# Nanobody variants against a helix-turn-helix DNA binding domain protein

A helical phenylalanine, ringed by nanobody side chains in the starting model, was the most distinctive residue of the site on the target, a helix-turn-helix DNA binding domain protein. All structures and binding outcomes here were computed, not measured.

Target sequence: MPVRRSPWMNERAQLLVQYLAERHALVMTEEMARVHISGKLDMTAEFMGIGRQSAKMYINDDYVRRMADSFAGAVRDLQARSPRRGLRAVPDDD

Starting nanobody: QVQLVESGGGLVQAGGSLRLSCAASGFGVRVLMMGWYRQAPGKQRELVAAIDSDGLPIYADFVEGRFTISRGNAKNTVYLQMNSLSVEDTAVYYCATLPRRGGRRSPPYWGQGTQVTVSS

A model of the two together, with the target as the first chain:
Amino acid sequence: MPVRRSPWMNERAQLLVQYLAERHALVMTEEMARVHISGKLDMTAEFMGIGRQSAKMYINDDYVRRMADSFAGAVRDLQARSPRRGLRAVPDDD
Amino acid sequence: QVQLVESGGGLVQAGGSLRLSCAASGFGVRVLMMGWYRQAPGKQRELVAAIDSDGLPIYADFVEGRFTISRGNAKNTVYLQMNSLSVEDTAVYYCATLPRRGGRRSPPYWGQGTQVTVSS
């Protein structure tokens, strides 16, 4: 099933992609960002026994920034332990 | 079968702190999300805080800034650090967990609860 392209989802997906690139020099597509955000929304809704629409209030901008930080930390941990296959970093033209 | 072991409740004066703990165990259980709900007398059970396997927390509006949920060193263990407590925080606090069984999500499981009483 394709991930919905609502204004709510578009804003969160764009923030995740932008924050990963700017803060962590990591590349994620908007499509993949929507998949990650949709997964967190579904899990939150299930945990609370509420609808997806109601769960949206918990997946706010601060949460998305924390998602990016957590994802980047996981990438760094994998690279430190087994550096052969990590996510492609945003090129540093410096 | 998931087992939840809760601890850390008790009596504390207003302005004080408590730390609640919850550990989930069970053969073959992977925990997707764990957290805390509370229920005061005459009120409905309400979310306090939850944290997923990636360490991403959520908080109800009334607790932001005063409480912190975190994962412990042991797997499937979470803590709720409760600071600046007031009489309105008096309630039974329930640990809840959302396990994944056989690649499918299950309904959340609830603990038996631990009493938190804040005296003025």

Residues are numbered sequentially along each chain, not by an antibody scheme. Each variant was made from, and compared with, the best design so far, called the parent.

## Phenylalanine in place of Met33

With phenylalanine in place of Met33, predicted binding was reduced. The CDR1 methionine had rested against target Met43 and Phe47, and the variant could not be placed reliably. A rigid ring may fit that space less well than a flexible chain.

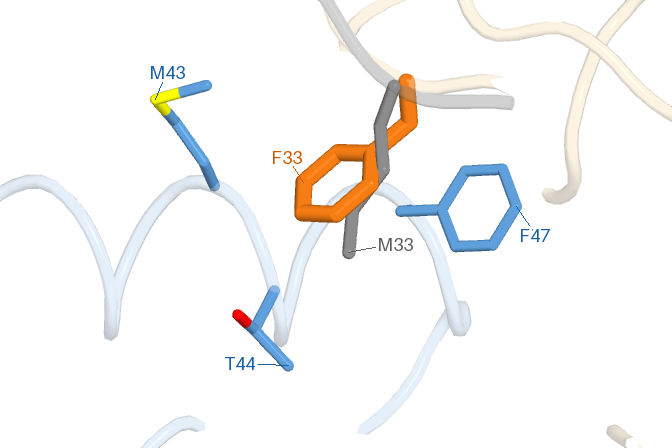
Phenylalanine in place of Met33 near target Met43, Thr44 and Phe47, with the old side chain gray, the new one orange and target residues blue. The close-ups each come from a single predicted structure, whose polar contacts are dashed; only those that persist from model to model count as bonds in the text.

## Tyrosine in place of Thr97, isoleucine in place of Leu98

When tyrosine replaced Thr97 and isoleucine replaced Leu98, the computed verdict was impairment. In CDR3, Leu98 had lain against target Glu46 and Phe47, while Thr97 only grazed Phe47. No dependable complex emerged, and either change could have been responsible.

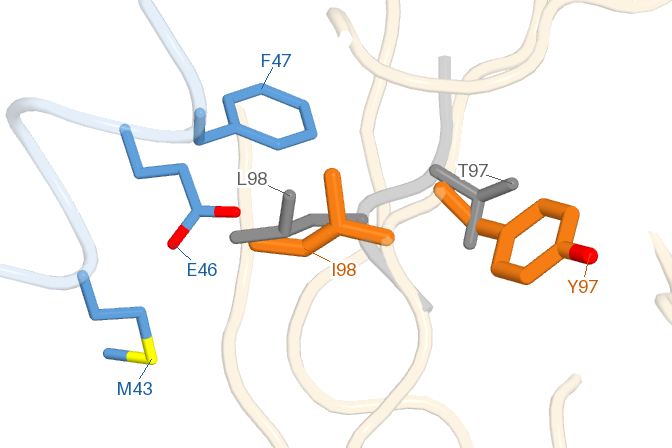
Tyrosine in place of Thr97 and isoleucine in place of Leu98, near target Met43, Glu46 and Phe47.

## Leucine in place of Ile58 and Arg105

With leucine in place of both Ile58 and Arg105, the nanobody was predicted to bind more weakly. Ile58 in CDR2 had met target Tyr58 and Tyr63, and Arg105 in CDR3 had met target Glu46. The variant's placement was uncertain; altered branching or lost positive charge might explain the decline.

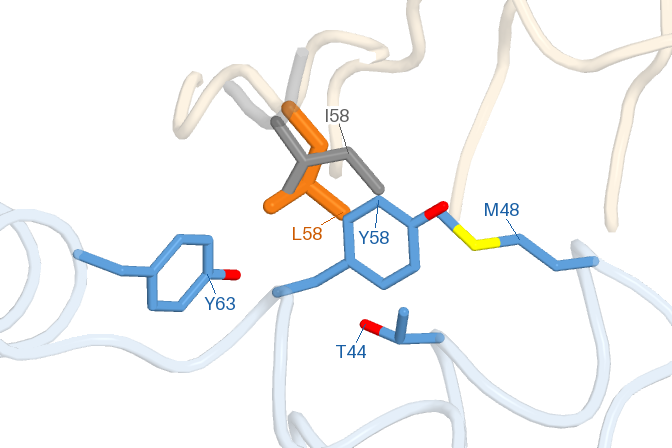
Leucine in place of Ile58, near target Thr44, Met48, Tyr58 and Tyr63.

## Arginine in place of Ser106

Arginine in place of Ser106 left predicted affinity about the same. The CDR3 serine had no consistent partner, and the arginine merely brushed target Glu46, apparently too lightly to matter. The change was not kept.

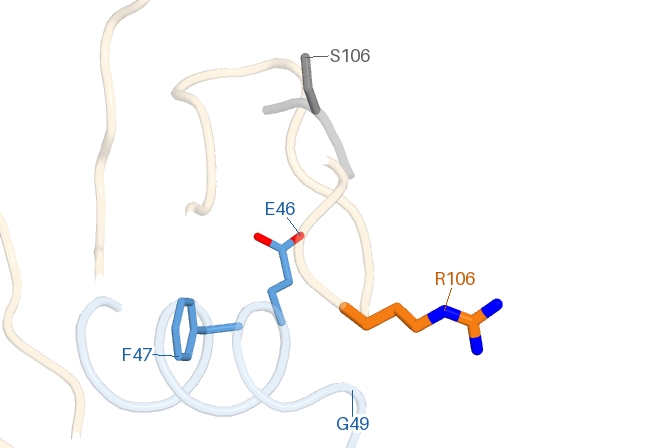
Arginine in place of Ser106 near target Glu46, Phe47 and Gly49, with the parent laid onto the new pose.

## Valine in place of Met33

In the variant with valine in place of Met33, modelled recognition was poorer, and no reliable arrangement was found. Valine may be too short to reach target Met43 and Phe47. Together with the phenylalanine result, this suggested that methionine's length and flexibility both counted.

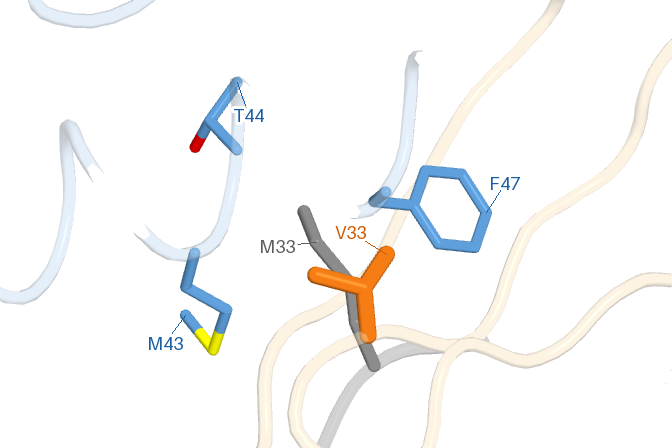
Valine in place of Met33, laid onto the parent's pose near target Met43, Thr44 and Phe47.

## Proline in place of Gly35

With proline in place of Gly35, predicted binding was greatly reduced. This CDR1 glycine had lightly touched target Phe47, and the variant had no trustworthy placement. Proline adds bulk and removes a backbone hydrogen-bond donor, either of which could disturb the surface receiving that ring.

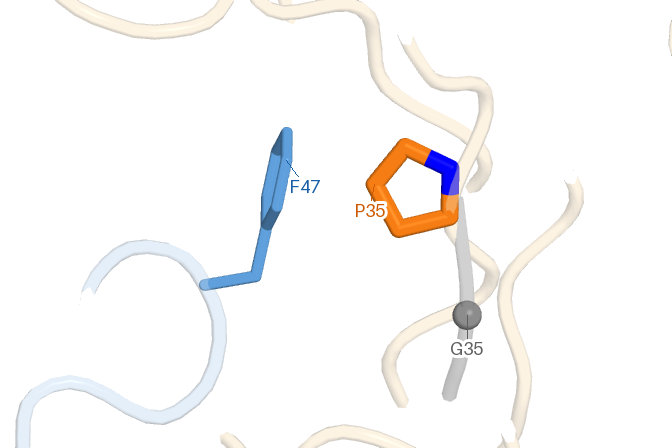
Proline in place of Gly35, beside target Phe47.

## Alanine in place of Pro99

When alanine replaced Pro99, the computed verdict was a large improvement. Neither residue made steady contact with the target, but neighbouring Arg100 gained a salt bridge to target Glu46. Removing proline's backbone constraint plausibly let CDR3 bring that arginine into position. This variant became the parent.

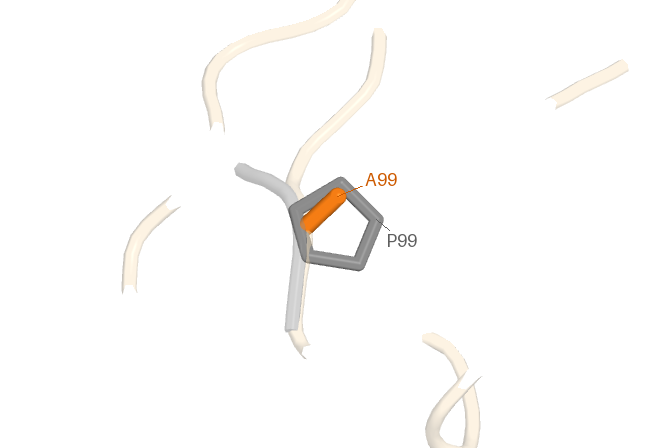
Alanine in place of Pro99, with no target residue close enough to draw.

## Glutamate in place of Pro57, lysine in place of Arg100

With glutamate in place of Pro57 and lysine in place of Arg100, the nanobody was expected to bind more weakly. Position 57 traded packing against target Arg66 for a backbone hydrogen bond, and binder Ile58 gained contact with target Met48. Lysine failed to keep the salt bridge to target Glu46, a plausible cause that this pair could not isolate.

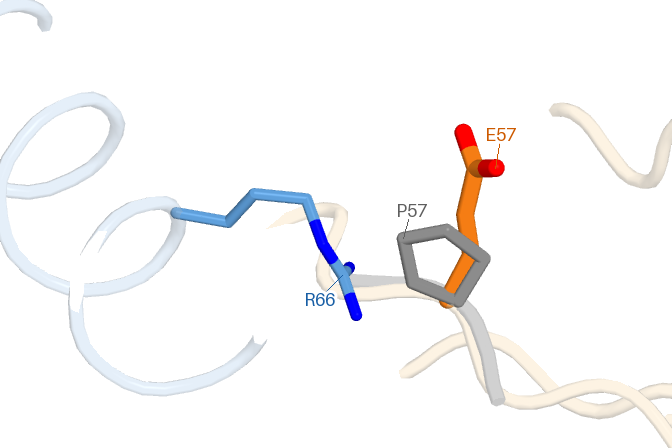
Glutamate in place of Pro57, beside target Arg66.

## Leucine in place of Ile58 and Arg105, alongside Ala99

Leucine in place of both Ile58 and Arg105 severely compromised this parent's predicted affinity. Arg105 had by now formed a salt bridge with target Glu46, which leucine cannot make, while Ile58 still met target Tyr58 and Tyr63. The complex was again uncertain, and the two effects remained inseparable.

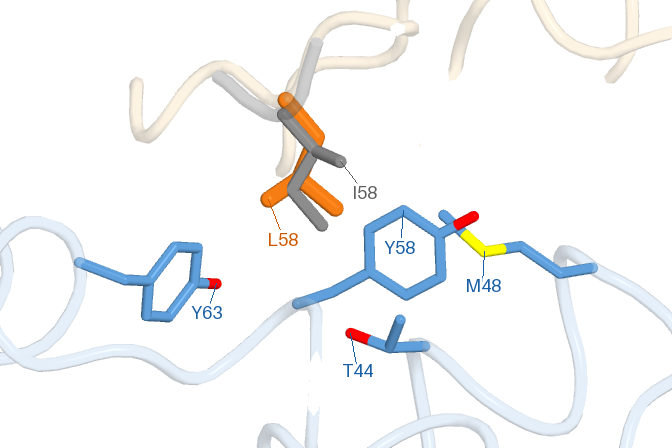
Leucine in place of Ile58, among target Thr44, Met48, Tyr58 and Tyr63.

## Lysine in place of Ala96, valine in place of Pro108

In the variant with lysine in place of Ala96 and valine in place of Pro108, modelled recognition was better. Both original CDR3 residues had rested on target Phe47. Lys96 kept that contact and added a hydrogen bond to the phenylalanine's backbone, whereas Val108 only skimmed target Glu46 and Phe47. Lysine's hydrocarbon stem and polar tip may suit this spot, although neither change was tested alone. Both were carried forward.

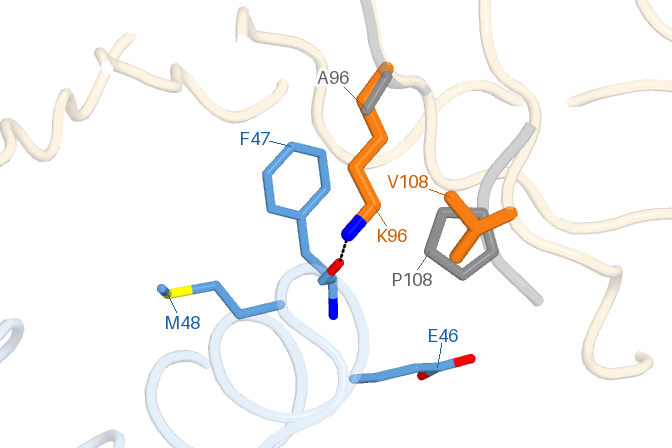
Lysine in place of Ala96 and valine in place of Pro108, near target Glu46, Phe47 and Met48.

## Arginine in place of Ser106, alongside Lys96, Ala99 and Val108

With arginine in place of Ser106, predicted binding was roughly maintained. Unlike serine, it lay against target Glu46 and formed a salt bridge, but binder Arg100 lost its own bridge there. One arginine apparently just took over from another, and the parent stayed.

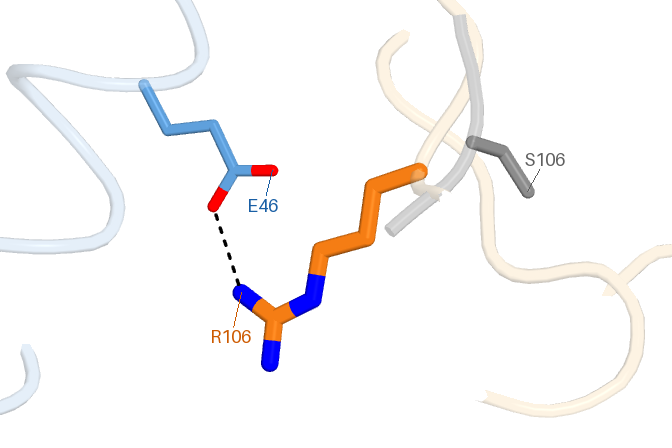
Arginine in place of Ser106, beside target Glu46.

## Isoleucine in place of Leu56

When isoleucine replaced Leu56, the computed verdict was essentially no change. This CDR2 position kept target Tyr63, Arg66 and Met67 but lost Lys40. Binder Asp52 gained a hydrogen bond to target Tyr63, and binder Ile58 reached target Met48, perhaps compensating. Leucine was retained.

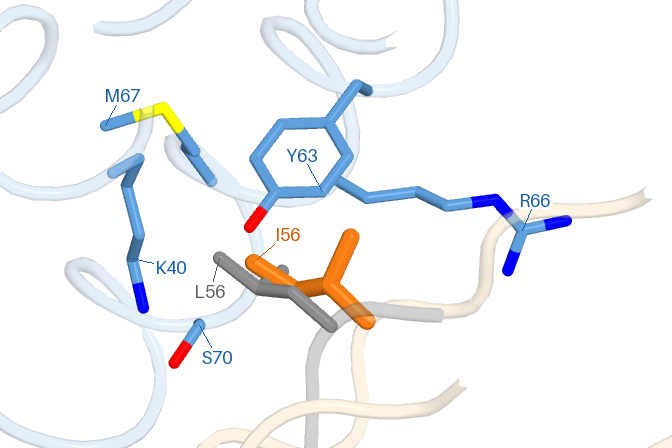
Isoleucine in place of Leu56, near target Lys40, Tyr63, Arg66 and Met67.

## Asparagine in place of Ile58

With asparagine in place of Ile58, the nanobody was predicted to bind more weakly. Asparagine still met target Tyr58 and Tyr63, but a polar amide probably suits those rings less well. Although binder Asp52 gained a hydrogen bond to target Tyr63, Leu56 lost target Lys40 and Arg100 lost its bridge to target Glu46.

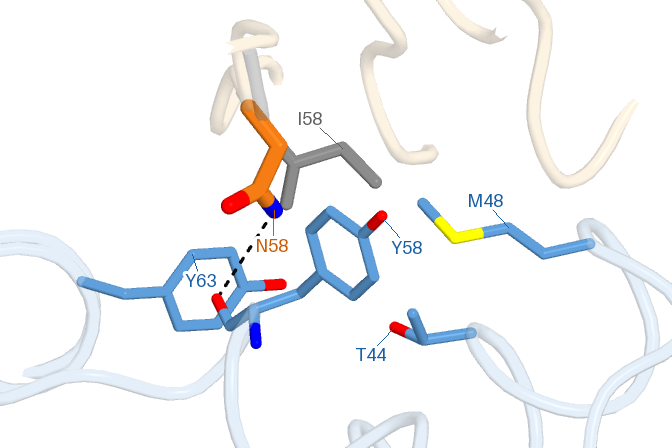
Asparagine in place of Ile58, near target Thr44, Met48, Tyr58 and Tyr63.

## Phenylalanine in place of Ile58

Phenylalanine in place of Ile58 sharply lowered predicted affinity. The ring kept both target tyrosines and reached target Ile59, and binder Asp52 again bonded to target Tyr63. However, binder Leu56 and Pro57 lost their packing against target Lys40 and Arg66, respectively, suggesting that the extra bulk shifted CDR2.

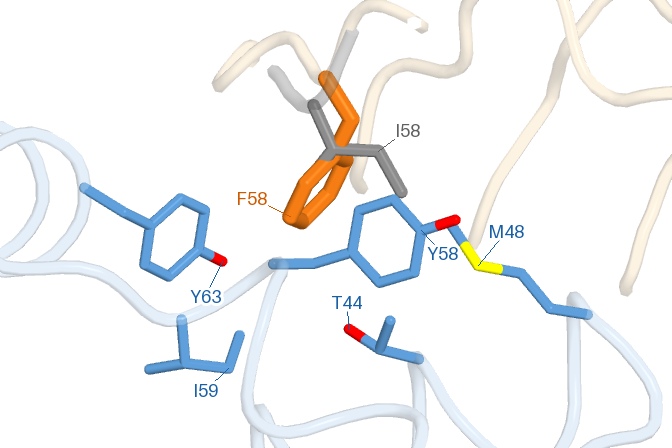
Phenylalanine in place of Ile58, near target Tyr58, Ile59 and Tyr63.

## Glycine in place of Leu32

In the variant with glycine in place of Leu32, modelled recognition was poorer. Leucine had only grazed target Met43, and glycine made no lasting contact. So small a loss hardly explained the result; leucine may have helped shape CDR1.

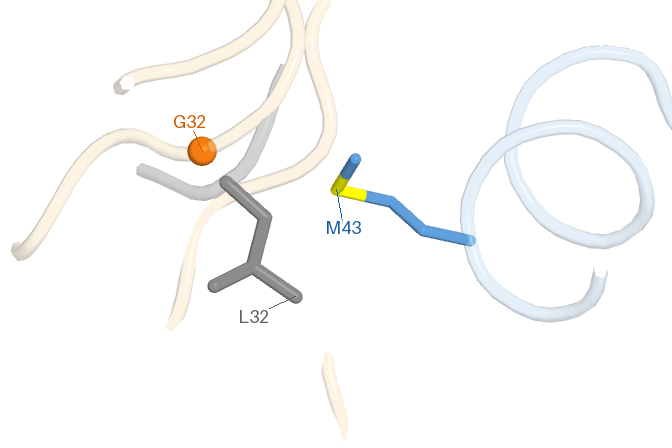
Glycine in place of Leu32, near target Met43.

## Tyrosine in place of Ala50

With tyrosine in place of Ala50, predicted binding was greatly reduced. This CDR2 position kept target Phe47 and gained a hydrogen bond to target Thr44, while binder Asp52 and Pro57 gained others to target Tyr63 and Arg66. Yet binder Tyr37, Asp52 and Leu56 lost packing against target Phe47, Met43 and Lys40, respectively. The large ring probably wedged the surfaces apart.

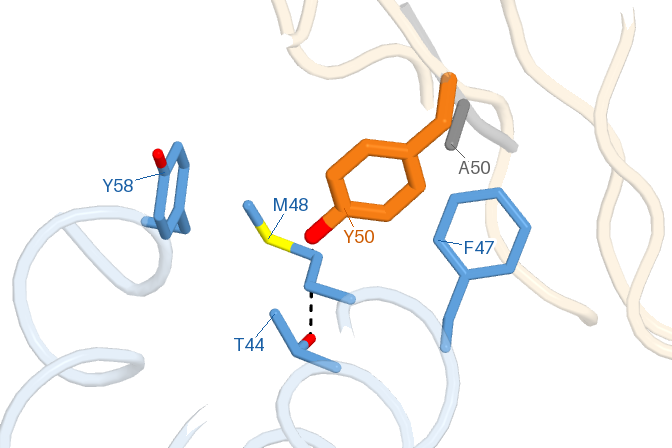
Tyrosine in place of Ala50, near target Thr44, Phe47, Met48 and Tyr58.

## Valine in place of Leu56

When valine replaced Leu56, the computed verdict was impairment. Valine kept target Tyr63, Arg66 and Met67 but lost Lys40. Binder Pro57 gained a backbone hydrogen bond to target Arg66, and Ile58 reached target Met48. Because the tolerated isoleucine also lost Lys40, valine's smaller volume was the likelier cause.

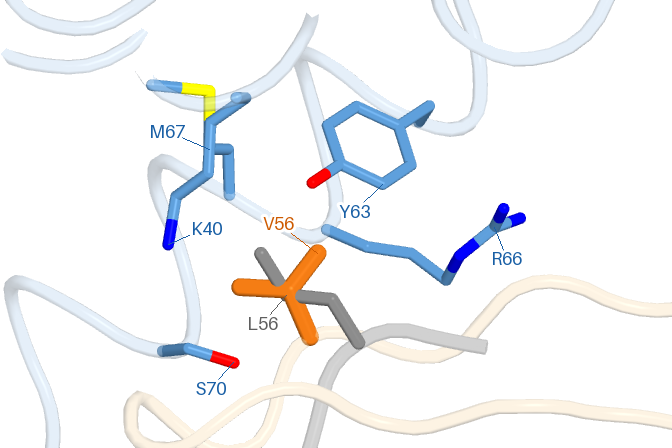
Valine in place of Leu56, near target Lys40, Tyr63, Arg66 and Met67.

## Methionine in place of Gly35

With methionine in place of Gly35, the nanobody was expected to bind far more weakly. As with proline, no convincing complex formed. Both results suggested that glycine's lack of a side chain left room for target Phe47.

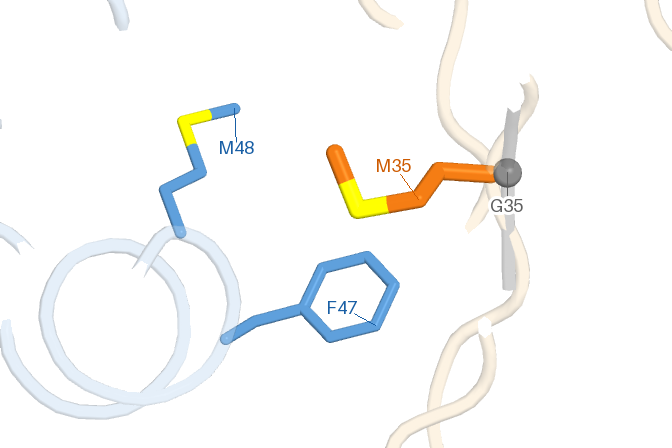
Methionine in place of Gly35, near target Phe47 and Met48.

## Arginine in place of Ile58, isoleucine in place of Val108

Arginine in place of Ile58, with isoleucine in place of Val108, severely compromised predicted affinity. Arginine kept both target tyrosines and added hydrogen bonds to target Thr44 and the target Tyr58 backbone. Ile108 settled against target Phe47, which valine had only brushed. Burying a large charged group may have outweighed these gains, but neither change was isolated.

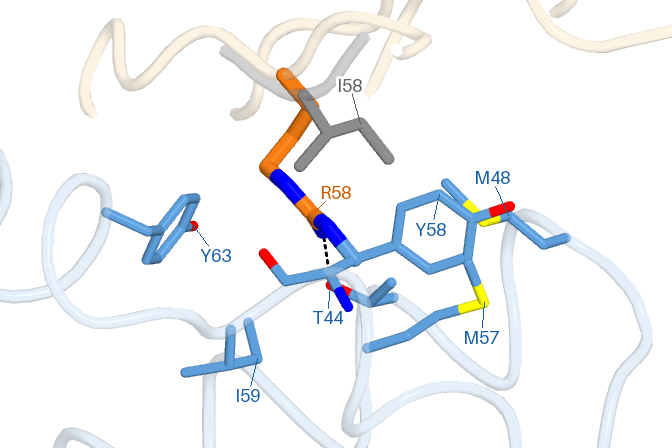
Arginine in place of Ile58, near target Thr44, Met48, Tyr58 and Tyr63.

## The final design

The best design carried lysine in place of Ala96, alanine in place of Pro99 and valine in place of Pro108, all in CDR3. It was predicted to bind far better than the starting nanobody, with a confidently modelled interface.

Final nanobody: QVQLVESGGGLVQAGGSLRLSCAASGFGVRVLMMGWYRQAPGKQRELVAAIDSDGLPIYADFVEGRFTISRGNAKNTVYLQMNSLSVEDTAVYYCKTLARRGGRRSPVYWGQGTQVTVSS

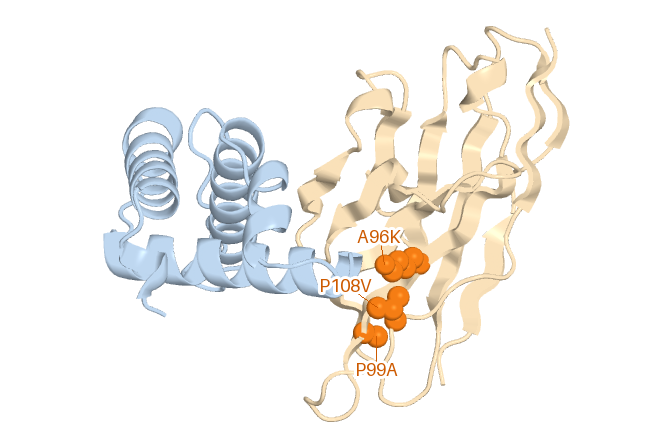
The whole final complex, with the target pale blue, the nanobody pale orange and side chains that differ from the start as orange spheres.

## What this target wants from a binder

The predictions favored a close-fitting pocket for target Phe47, lined by binder Met33, Tyr37, Ala50, Lys96 and Leu98. It did best with flexible methionine at 33, glycine at 35 and small alanine at 50. Lys96, introduced together with Val108, also hydrogen-bonded to the target backbone.

Against target Tyr58 and Tyr63, they favored medium-sized aliphatic side chains in CDR2: isoleucine at 58, and leucine or isoleucine at 56. Complementary charges completed the site, with binder Asp52 and Asp54 (neither was varied) pairing with target Lys40, and binder Arg100 and Arg105 with target Glu46. Alanine rather than proline at binder position 99 appeared to enable the Arg100 bridge, while a further arginine at 106 added nothing evident.

The changes to avoid in the binder were added bulk at 35 or 50, aromatic or polar residues at 58, and trimming Leu32, Met33 or Leu56. New hydrogen bonds did not rescue predicted binding when they came with widespread loss of packing.